# Reading a minibinder interface on a Lewinellaceae hydrolase

The target was a metal-dependent hydrolase of the endonuclease/exonuclease/phosphatase family, from Lewinellaceae. The sequence used may represent one domain of the protein.

Target sequence: MKTSNILKWAALATLAGAIVACTPFRGAGDENPLTVMTYNIRYDSRDDGSNRWENRRDLLVSQVLFHQPDILGTQEVLSNQLDFLDRELRNYEYVGIGREGGNEGEFSALFYNDEKLRVEDSGTFWLSPTPGEVSTGWDAALPRIVTWARFRRLDTREYFMAFNTHFDHQGEEARLESARLLVSSISRMNTENLPVVVTGDLNLTPDTEAISVLTDYLEDAYAEADVRLGPVGTFTGFDYDAPAERRIDYVMVSEGIEVQRYAVLTDAVDRRFPSDHFPVVAKLVFP

The site centred on a helical surface running from Glu173 to Met189, mixing charged side chains with small polar and hydrophobic ones. Around it lay strand residues such as Asp121, Trp148 and Arg150, a loop containing Pro129 and Pro131, and another bearing Thr191 and Glu192.

The binder was a 64-residue miniprotein of strands and helices.

Starting sequence: MKKKYPFIFGPADDEEELRKKVLEITGEENIILPMMINGKQFYTVVFEAETYEEAEKYIEELEK

A model of the two together, with the target as the first chain:
């Protein structure tokens, strides 16, 4: 701009007056939504017959992509299944390591939509008296892990934490102590008091002491939902003809998160389920 | 019979001070393992106690 006369002064004033005031951001509308799915995908077992991973993986991926979860907590994921999911779930990335360390054993991988979320920090701890290293806790049959991440939402620039786990199937003491360790760990790791989401196959029905340890600290999305769809149970064992009666797969949330919708997804093709568990999906609204 | 109860503790930079405080609280040496969370120093502290409630009192005292 030239500043040598009244017209240039008016142009400077017009330029100064034409400095576009930044429109105040209101955030992501009136809601702050996040869709969460938990999915025990059943590891690739040689003993699954017609339910082998290769015969059900395409349906599983289609189901996930149809619902477009912002985060997907998975359980029973072997490294070959992880490679397949990483390839086929376009626009998703994951964090996690195998329960035997590195790429060994089952993952409780935490997938996220990388067009909506960034991982700011992540890690893994074992559900045992020595959580910092590969270990088997109490009367557990197997090592069990929690995969966690601190996410930044790209649209709102807000943060939240997510924890994805798979409690032991045999050890009753291990499941109770795992619930205690999970709650105490979340409360102490979450120094910023961020919103928290927990996903997992807890191998526990809702009326157990271990679940009450969790629900004393967190809200069970099933119980909190405004709208629910599907059966109560989440475990089928691949038995198409049996009712799913045991609810052992959970989405839990910190106080202040609204659960608008909750579903147990029962999709099947030719009487074959994508897994021996149904996925649970919830639409959440963050404070 | 005493059981082992792990807790995550931190952030805290001085491991030696932590070990002294745990010894003062419990009267014995306990397992303390360092770990990093969000770029900050944390620890797993394993208390031996007869009940979870007793172990919980130990971690609460440590956090004062």
């Amino acid at each position: 701009m030239k500043t040598s006369n009244i017209l240039k002064w008016a142009a400077l004033a017009t330029l100064a007056g034409a400095i576009v005031a930044c429109t105040p951001f209101r955030g992501a509308g009136d809601e702050n939504p996040l869709t969460v799915m938990t999915y025990n995908i059943r590891y690739d077992s040689r003993d699954d017959g017609s339910n082998r991973w290769e015969n059900r993986r395409d349906l599983l991926v289609s189901q996930v992509l149809f619902h477009q979860p912002d985060i997907l907590g998975t359980q029973e994921v072997l490294s070959n299944q992880l490679d397949f999911l990483d390839r086929e779930l376009r626009n998703y990335e994951y964090v996690g390591i195998g329960r035997e360390g590195g790429n060994e054993g089952e993952f409780s991988a935490l997938f996220y939509n990388d067009e909506k979320l960034r991982v700011e920090d992540s890690g893994t701890f074992w559900l045992s008296p020595t959580p910092g290293e590969v270990s088997t806790g109490w009367d557990a049959a197997l090592p069990r892990i929690v995969t966690w991440a601190r996410f930044r939402r790209l649209d709102t620039r807000e943060y939240f934490m997510a924890f994805n786990t798979h409690f032991d199937h045999q050890g009753e003491e291990a499941r109770l102590e795992s619930a205690r360790l999970l709650v105490s760990s979340i409360s102490r790791m979450n120094t910023e008091n961020l919103p928290v989401v927990v996903t997992g196959d807890l191998n526990l029905t809702p009326d157990t002491e271990a679940i009450s340890v969790l629900t004393d600290y967190l809200e069970d999305a099933y119980a909190e939902a405004d709208v629910r769809l599907g059966p109560v149970g989440t475990f089928t064992g691949f038995d198409y003809d049996a009712p799913a009666e045991r609810r052992i797969d959970y989405v839990m949330v910190s106080e202040g998160i609204e659960v608008q919708r909750y579903a147990v997804l029962t999709d099947a093709v030719d009487r074959r389920f994508p897994s021996d568990h149904f996925p649970v999906v919830a639409k959440l609204v963050f404070p | 019979m005493k059981k082992k109860y792990p807790f995550i503790f931190g952030p805290a930079d001085d491991e030696e001070e932590l070990r002294k405080k745990v010894l003062e609280i419990t009267g014995e040496e306990n397992i303390i393992l360092p770990m990093m969370i969000n770029g900050k120093q944390f620890y797993t502290v394993v208390f031996e106690a007869e009940t979870y409630e007793e172990a919980e009192k130990y971690i609460e005292e440590l956090e004062k």

Each round edited the running best, initially this design, and was judged against it. All structures and binding outcomes here were computed, not measured, and may be mistaken.

## Round 1: N38R

The binder's Asn38, in a loop, lay against the target's Asp121 and made a backbone hydrogen bond to it. With N38R, the design was far less likely to bind, by the model, and the edit was dropped.

No reliable pose emerged. Although arginine might seem a good partner for Asp121, its long, positive side chain may have been crowded or repelled by the target's nearby Arg150.

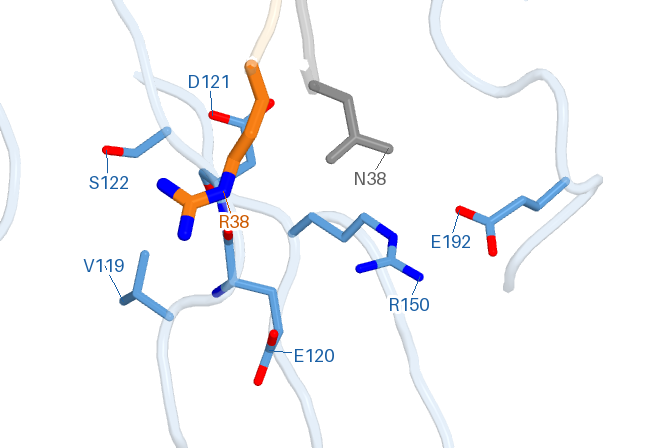
N38R laid onto the earlier pose near Asp121, Arg150 and Glu192, with the old side chain gray, the new one orange and target residues blue. Throughout, dashed lines are the polar contacts of just the one model drawn; the text follows the consensus of the predictions, so the two can differ.

## Round 2: P6I

Pro6, in the binder's first strand, nestled against the target's Pro129, Pro131, Trp138 and Leu181. The model rated P6I much less likely to bind, so proline stayed.

The variant could not be placed with confidence. Isoleucine is also hydrophobic, but it probably could not reproduce the compact ring and backbone constraint of proline.

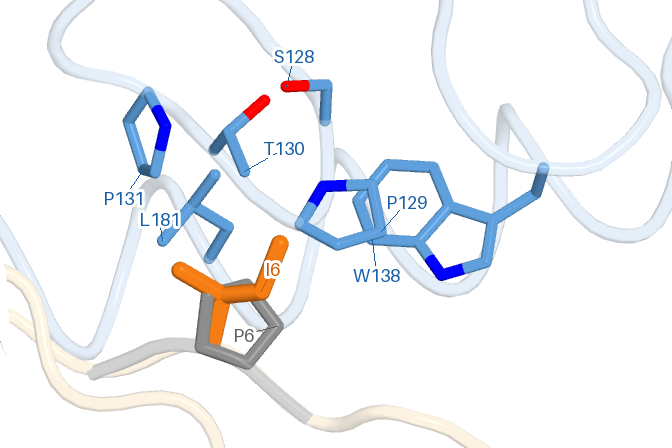
P6I superimposed on the earlier pose, beside the target's Pro129, Pro131, Trp138 and Leu181.

## Round 3: F42V

Phe42, in the binder's third strand, only grazed the target's Arg188 and Thr191. F42V sharply lowered the predicted likelihood of binding and was discarded.

The complex became uncertain, which such light contacts did not explain. Perhaps the aromatic ring supported the binder's own fold.

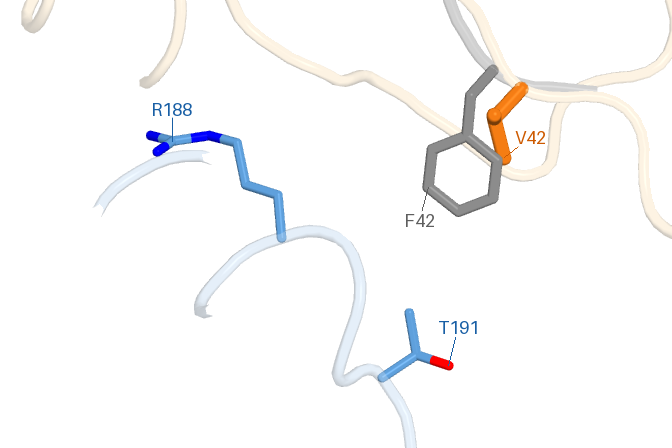
F42V near the target's Arg188 and Thr191.

## Round 4: I59E

In the binder's second helix, Ile59 rested against the target's Arg188. By the model, I59E left the design far less likely to bind, and it was not kept.

There was no dependable pose in which to look for a salt bridge. Arginine has a hydrocarbon stem as well as a charged tip, and this position may have needed nonpolar bulk against that stem.

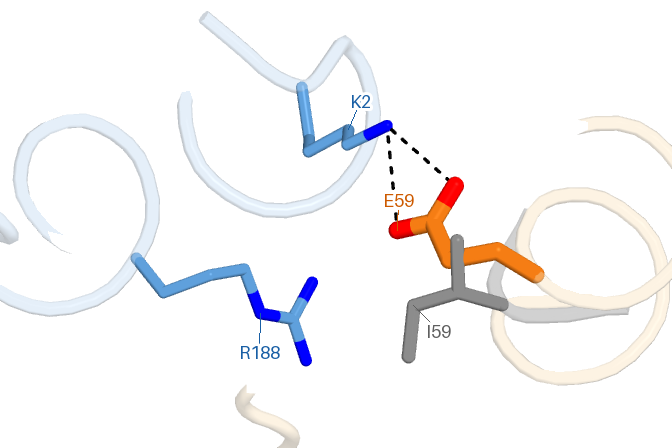
I59E beside the target's Arg188.

## Round 5: N38D

N38D changed the binder's loop asparagine that touched and hydrogen-bonded to the target's Asp121. The design was about as likely to bind as before, by the model, and the running best stood.

Asp38 kept both interactions and added a salt bridge to the target's Arg150, but it also brought negative charge close to Asp121 and Glu192. Attraction and repulsion plausibly cancelled. Together with round 1, this suggested room for a short polar side chain here.

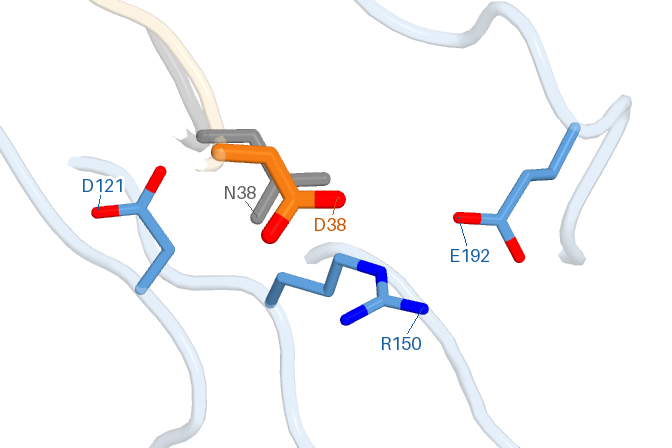
N38D among the target's Asp121, Arg150 and Glu192.

## Round 6: I59V

I59V removed one carbon from the binder's isoleucine that leaned on the target's Arg188. The model judged this variant less likely to bind, and isoleucine remained.

Its placement was uncertain. The setback was milder than with glutamate, consistent with a preference for a hydrophobic residue of sufficient reach. Valine's weaker tendency to form helices may also have mattered.

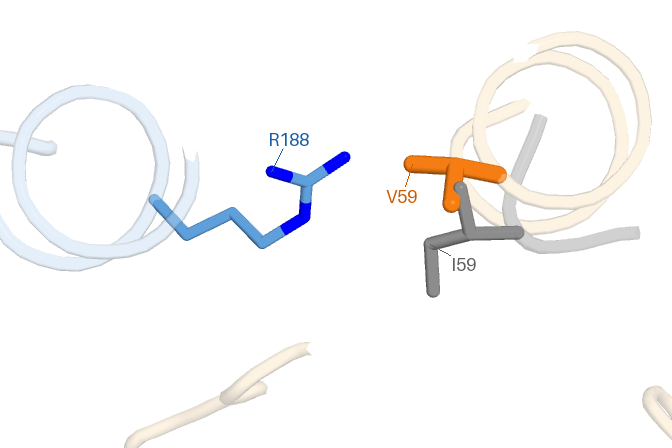
I59V next to the target's Arg188.

## Round 7: I8V

Ile8, in the binder's first strand, sat against the target's Ser185 and Met189. With I8V, the design was far more likely to bind, by the model, and it became the running best.

Val8 retained those contacts and also reached the target's Arg188. Elsewhere, the binder's Asn38 gained a hydrogen bond to Glu192 and stopped packing on Asp121, while its Ile37 lost contact with Trp148. The smaller side chain may have let the strand settle more snugly on the target helix, and valine suits strands well.

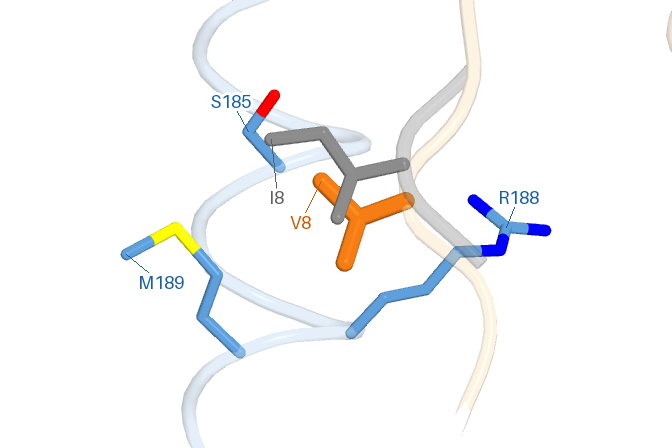
I8V against the target's Ser185, Arg188 and Met189.

## Round 8: P11H

The binder's Pro11, in the loop after the first strand, made only glancing contact with the target's Thr191. P11H was much less likely to bind in the prediction and was set aside.

No trustworthy complex resulted, and the faint original contact offered little explanation. Proline may have held the loop in a useful shape.

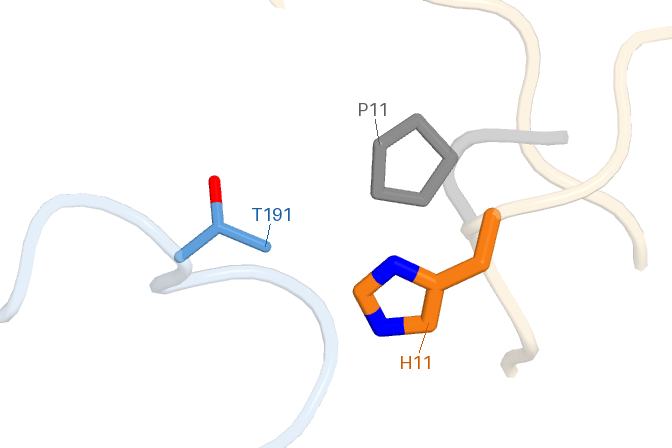
P11H overlaid on the earlier pose near the target's Thr191.

## Round 9: F7L

Phe7, in the binder's first strand, covered the target's Ser184. After F7L, the modelled likelihood of binding fell steeply, so the edit was rejected.

The pose was unresolved. A small serine leaves space for a broad, flat ring to lie on the helix, and branched leucine may have filled that space poorly.

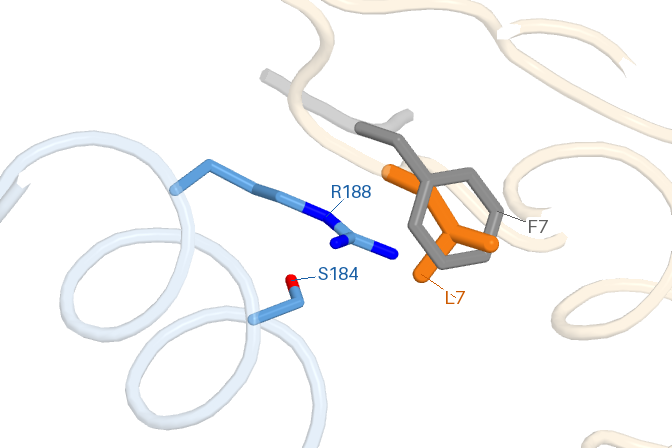
F7L near the target's Ser184 and Arg188.

## Round 10: G10N

Gly10, in a binder loop, just brushed the target's Thr191. By the model, G10N made the design far less likely to bind, and glycine was retained.

The variant had no convincing pose, and contacts alone did not say why. The loop may have needed glycine's backbone freedom, or lacked room for a side chain.

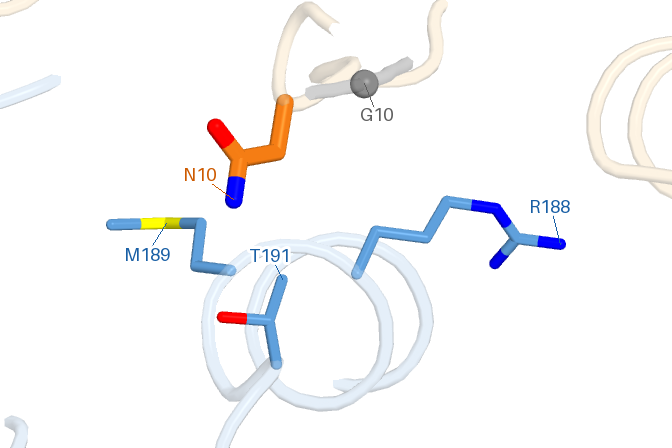
G10N near the target's Arg188, Met189 and Thr191.

## Round 11: F7Y

F7Y added a hydroxyl to the binder's ring that lay over the target's Ser184. This design was predicted to be far less likely to bind and was not carried forward.

Its position on the target was uncertain. Since leucine had also fared badly, neither hydrophobicity nor aromaticity alone seemed enough. The position appeared to require phenylalanine's particular shape, without a polar tip.

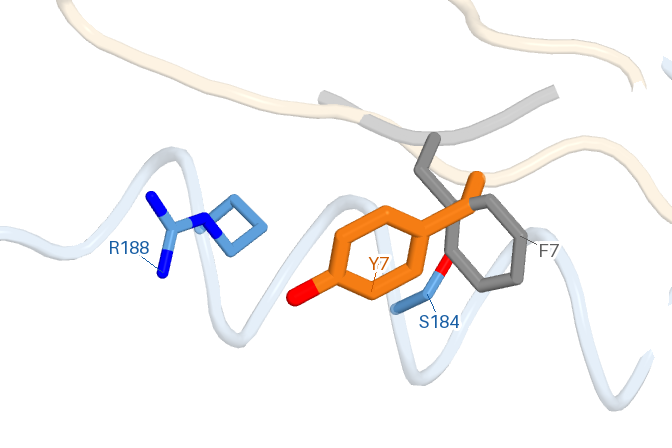
F7Y beside the target's Ser184 and Arg188.

## Round 12: E63Y

Near the end of the binder's second helix, Glu63 formed a salt bridge with the target's Arg188. The model found E63Y much less likely to bind, leaving the running best unchanged.

No firm pose was obtained. Tyrosine can stack on arginine, but it gives up the complementary charge, which probably helped hold this helix against the target.

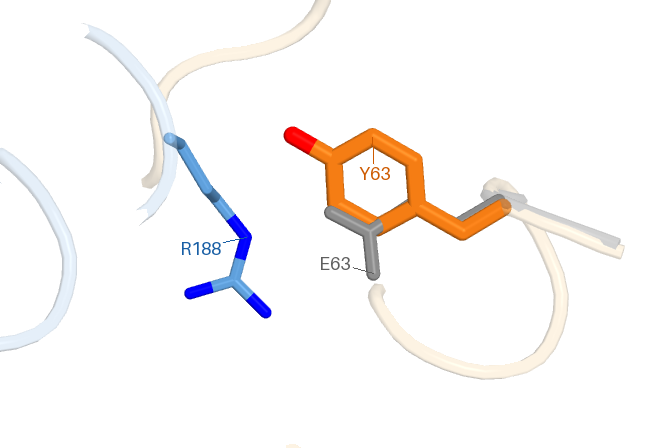
E63Y placed on the earlier pose next to the target's Arg188.

## Round 13: Y52K

Tyr52, also in the binder's second helix, lay against the target's Arg180. Y52K made binding far less likely, by the model, and was dropped.

The complex was poorly defined. Lysine removed a ring suited to lying along arginine and probably put one positive charge beside another, which the target's nearby Glu177 apparently could not offset.

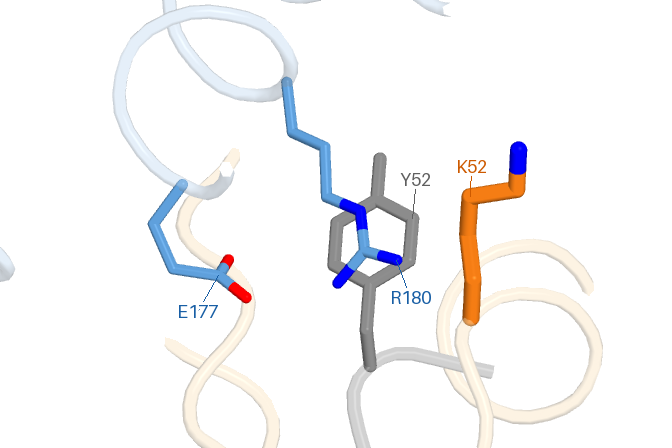
Y52K near the target's Glu177 and Arg180.

## Round 14: L33Q

Leu33, in the binder's second strand, had no consistent contact with the target. The model rated L33Q more likely to bind, and it joined I8V in the running best.

Gln33 made a hydrogen bond to the backbone of the target's Gly132. Glycine leaves its backbone accessible, and glutamine's amide could engage it as leucine could not. That added bond was the likely source of the gain.

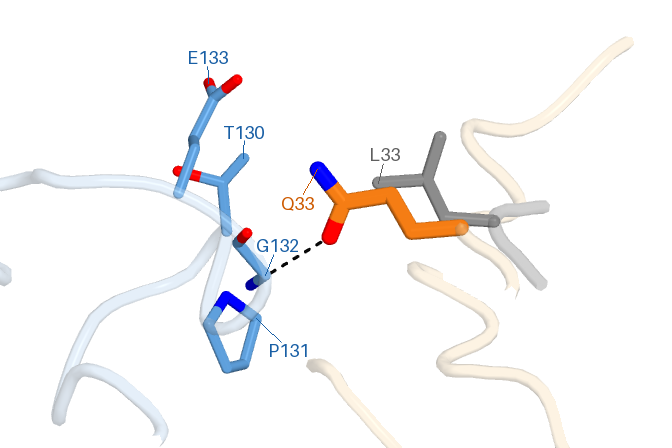
L33Q beside the target's Thr130, Pro131, Gly132 and Glu133.

## Round 15: T44F

Thr44, in the binder's third strand, touched the target's Pro131. With T44F, the design was more likely to bind, by the model, and the edit was adopted.

Phe44 kept the Pro131 contact and extended to the target's Phe125. The binder's Gln33 also came to rest against Thr130 and Gly132. The larger ring probably covered a hydrophobic patch that threonine could only partly reach.

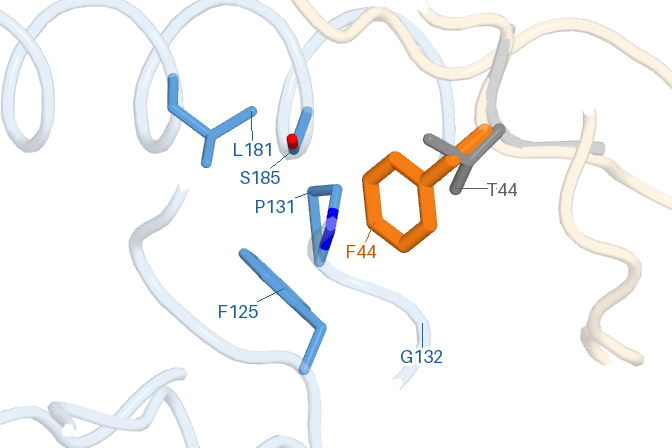
T44F with the target's Phe125, Pro131, Gly132, Leu181 and Ser185.

## The resulting design

The best design overall carried I8V+L33Q+T44F. By the model, it was far more likely to bind than the starting design, and its interface was predicted with confidence.

Final sequence: MKKKYPFVFGPADDEEELRKKVLEITGEENIIQPMMINGKQFYFVVFEAETYEEAEKYIEELEK

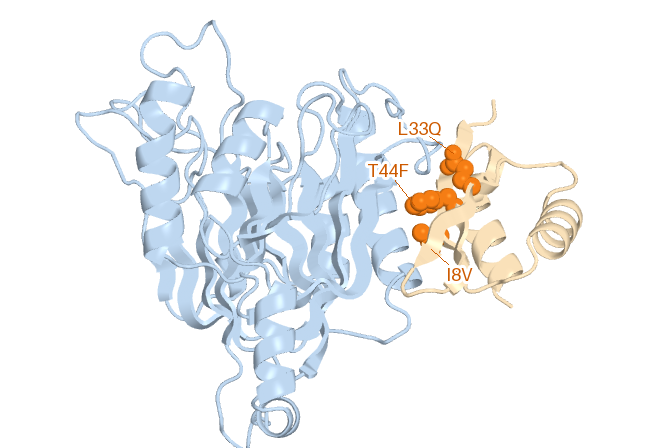
The whole final complex, with the target pale blue, the binder pale orange and side chains that differ from the start shown as orange spheres.

## What this target asked of a binder

The predictions favored a closely fitted first strand: binder Pro6 against the target's Pro129, Pro131 and Leu181, Phe7 over Ser184, and a compact Val8 against Ser185, Arg188 and Met189. Beside it, they favored an aromatic ring at binder position 44 for Phe125 and Pro131, and a side-chain amide at 33 for the Gly132 backbone.

On the binder's second helix, the preferred partners for the target's arginines were Tyr52 for Arg180, and hydrophobic Ile59 plus acidic Glu63 for Arg188. Binder position 38 accepted asparagine or aspartate. In the final model, binder Lys3 also paired with Glu173, Lys4 touched Pro129, and Ile37 lay against Trp148 and Met189, though none of these was tested.

The predictions argued against putting positive side chains near the target's Arg150 or Arg180, removing the acid beside Arg188, or shortening or charging binder position 59. They also favored leaving the binder's Gly10, Pro11 and Phe42 alone, despite their light contacts when tested, and avoiding even conservative replacements for its Phe7.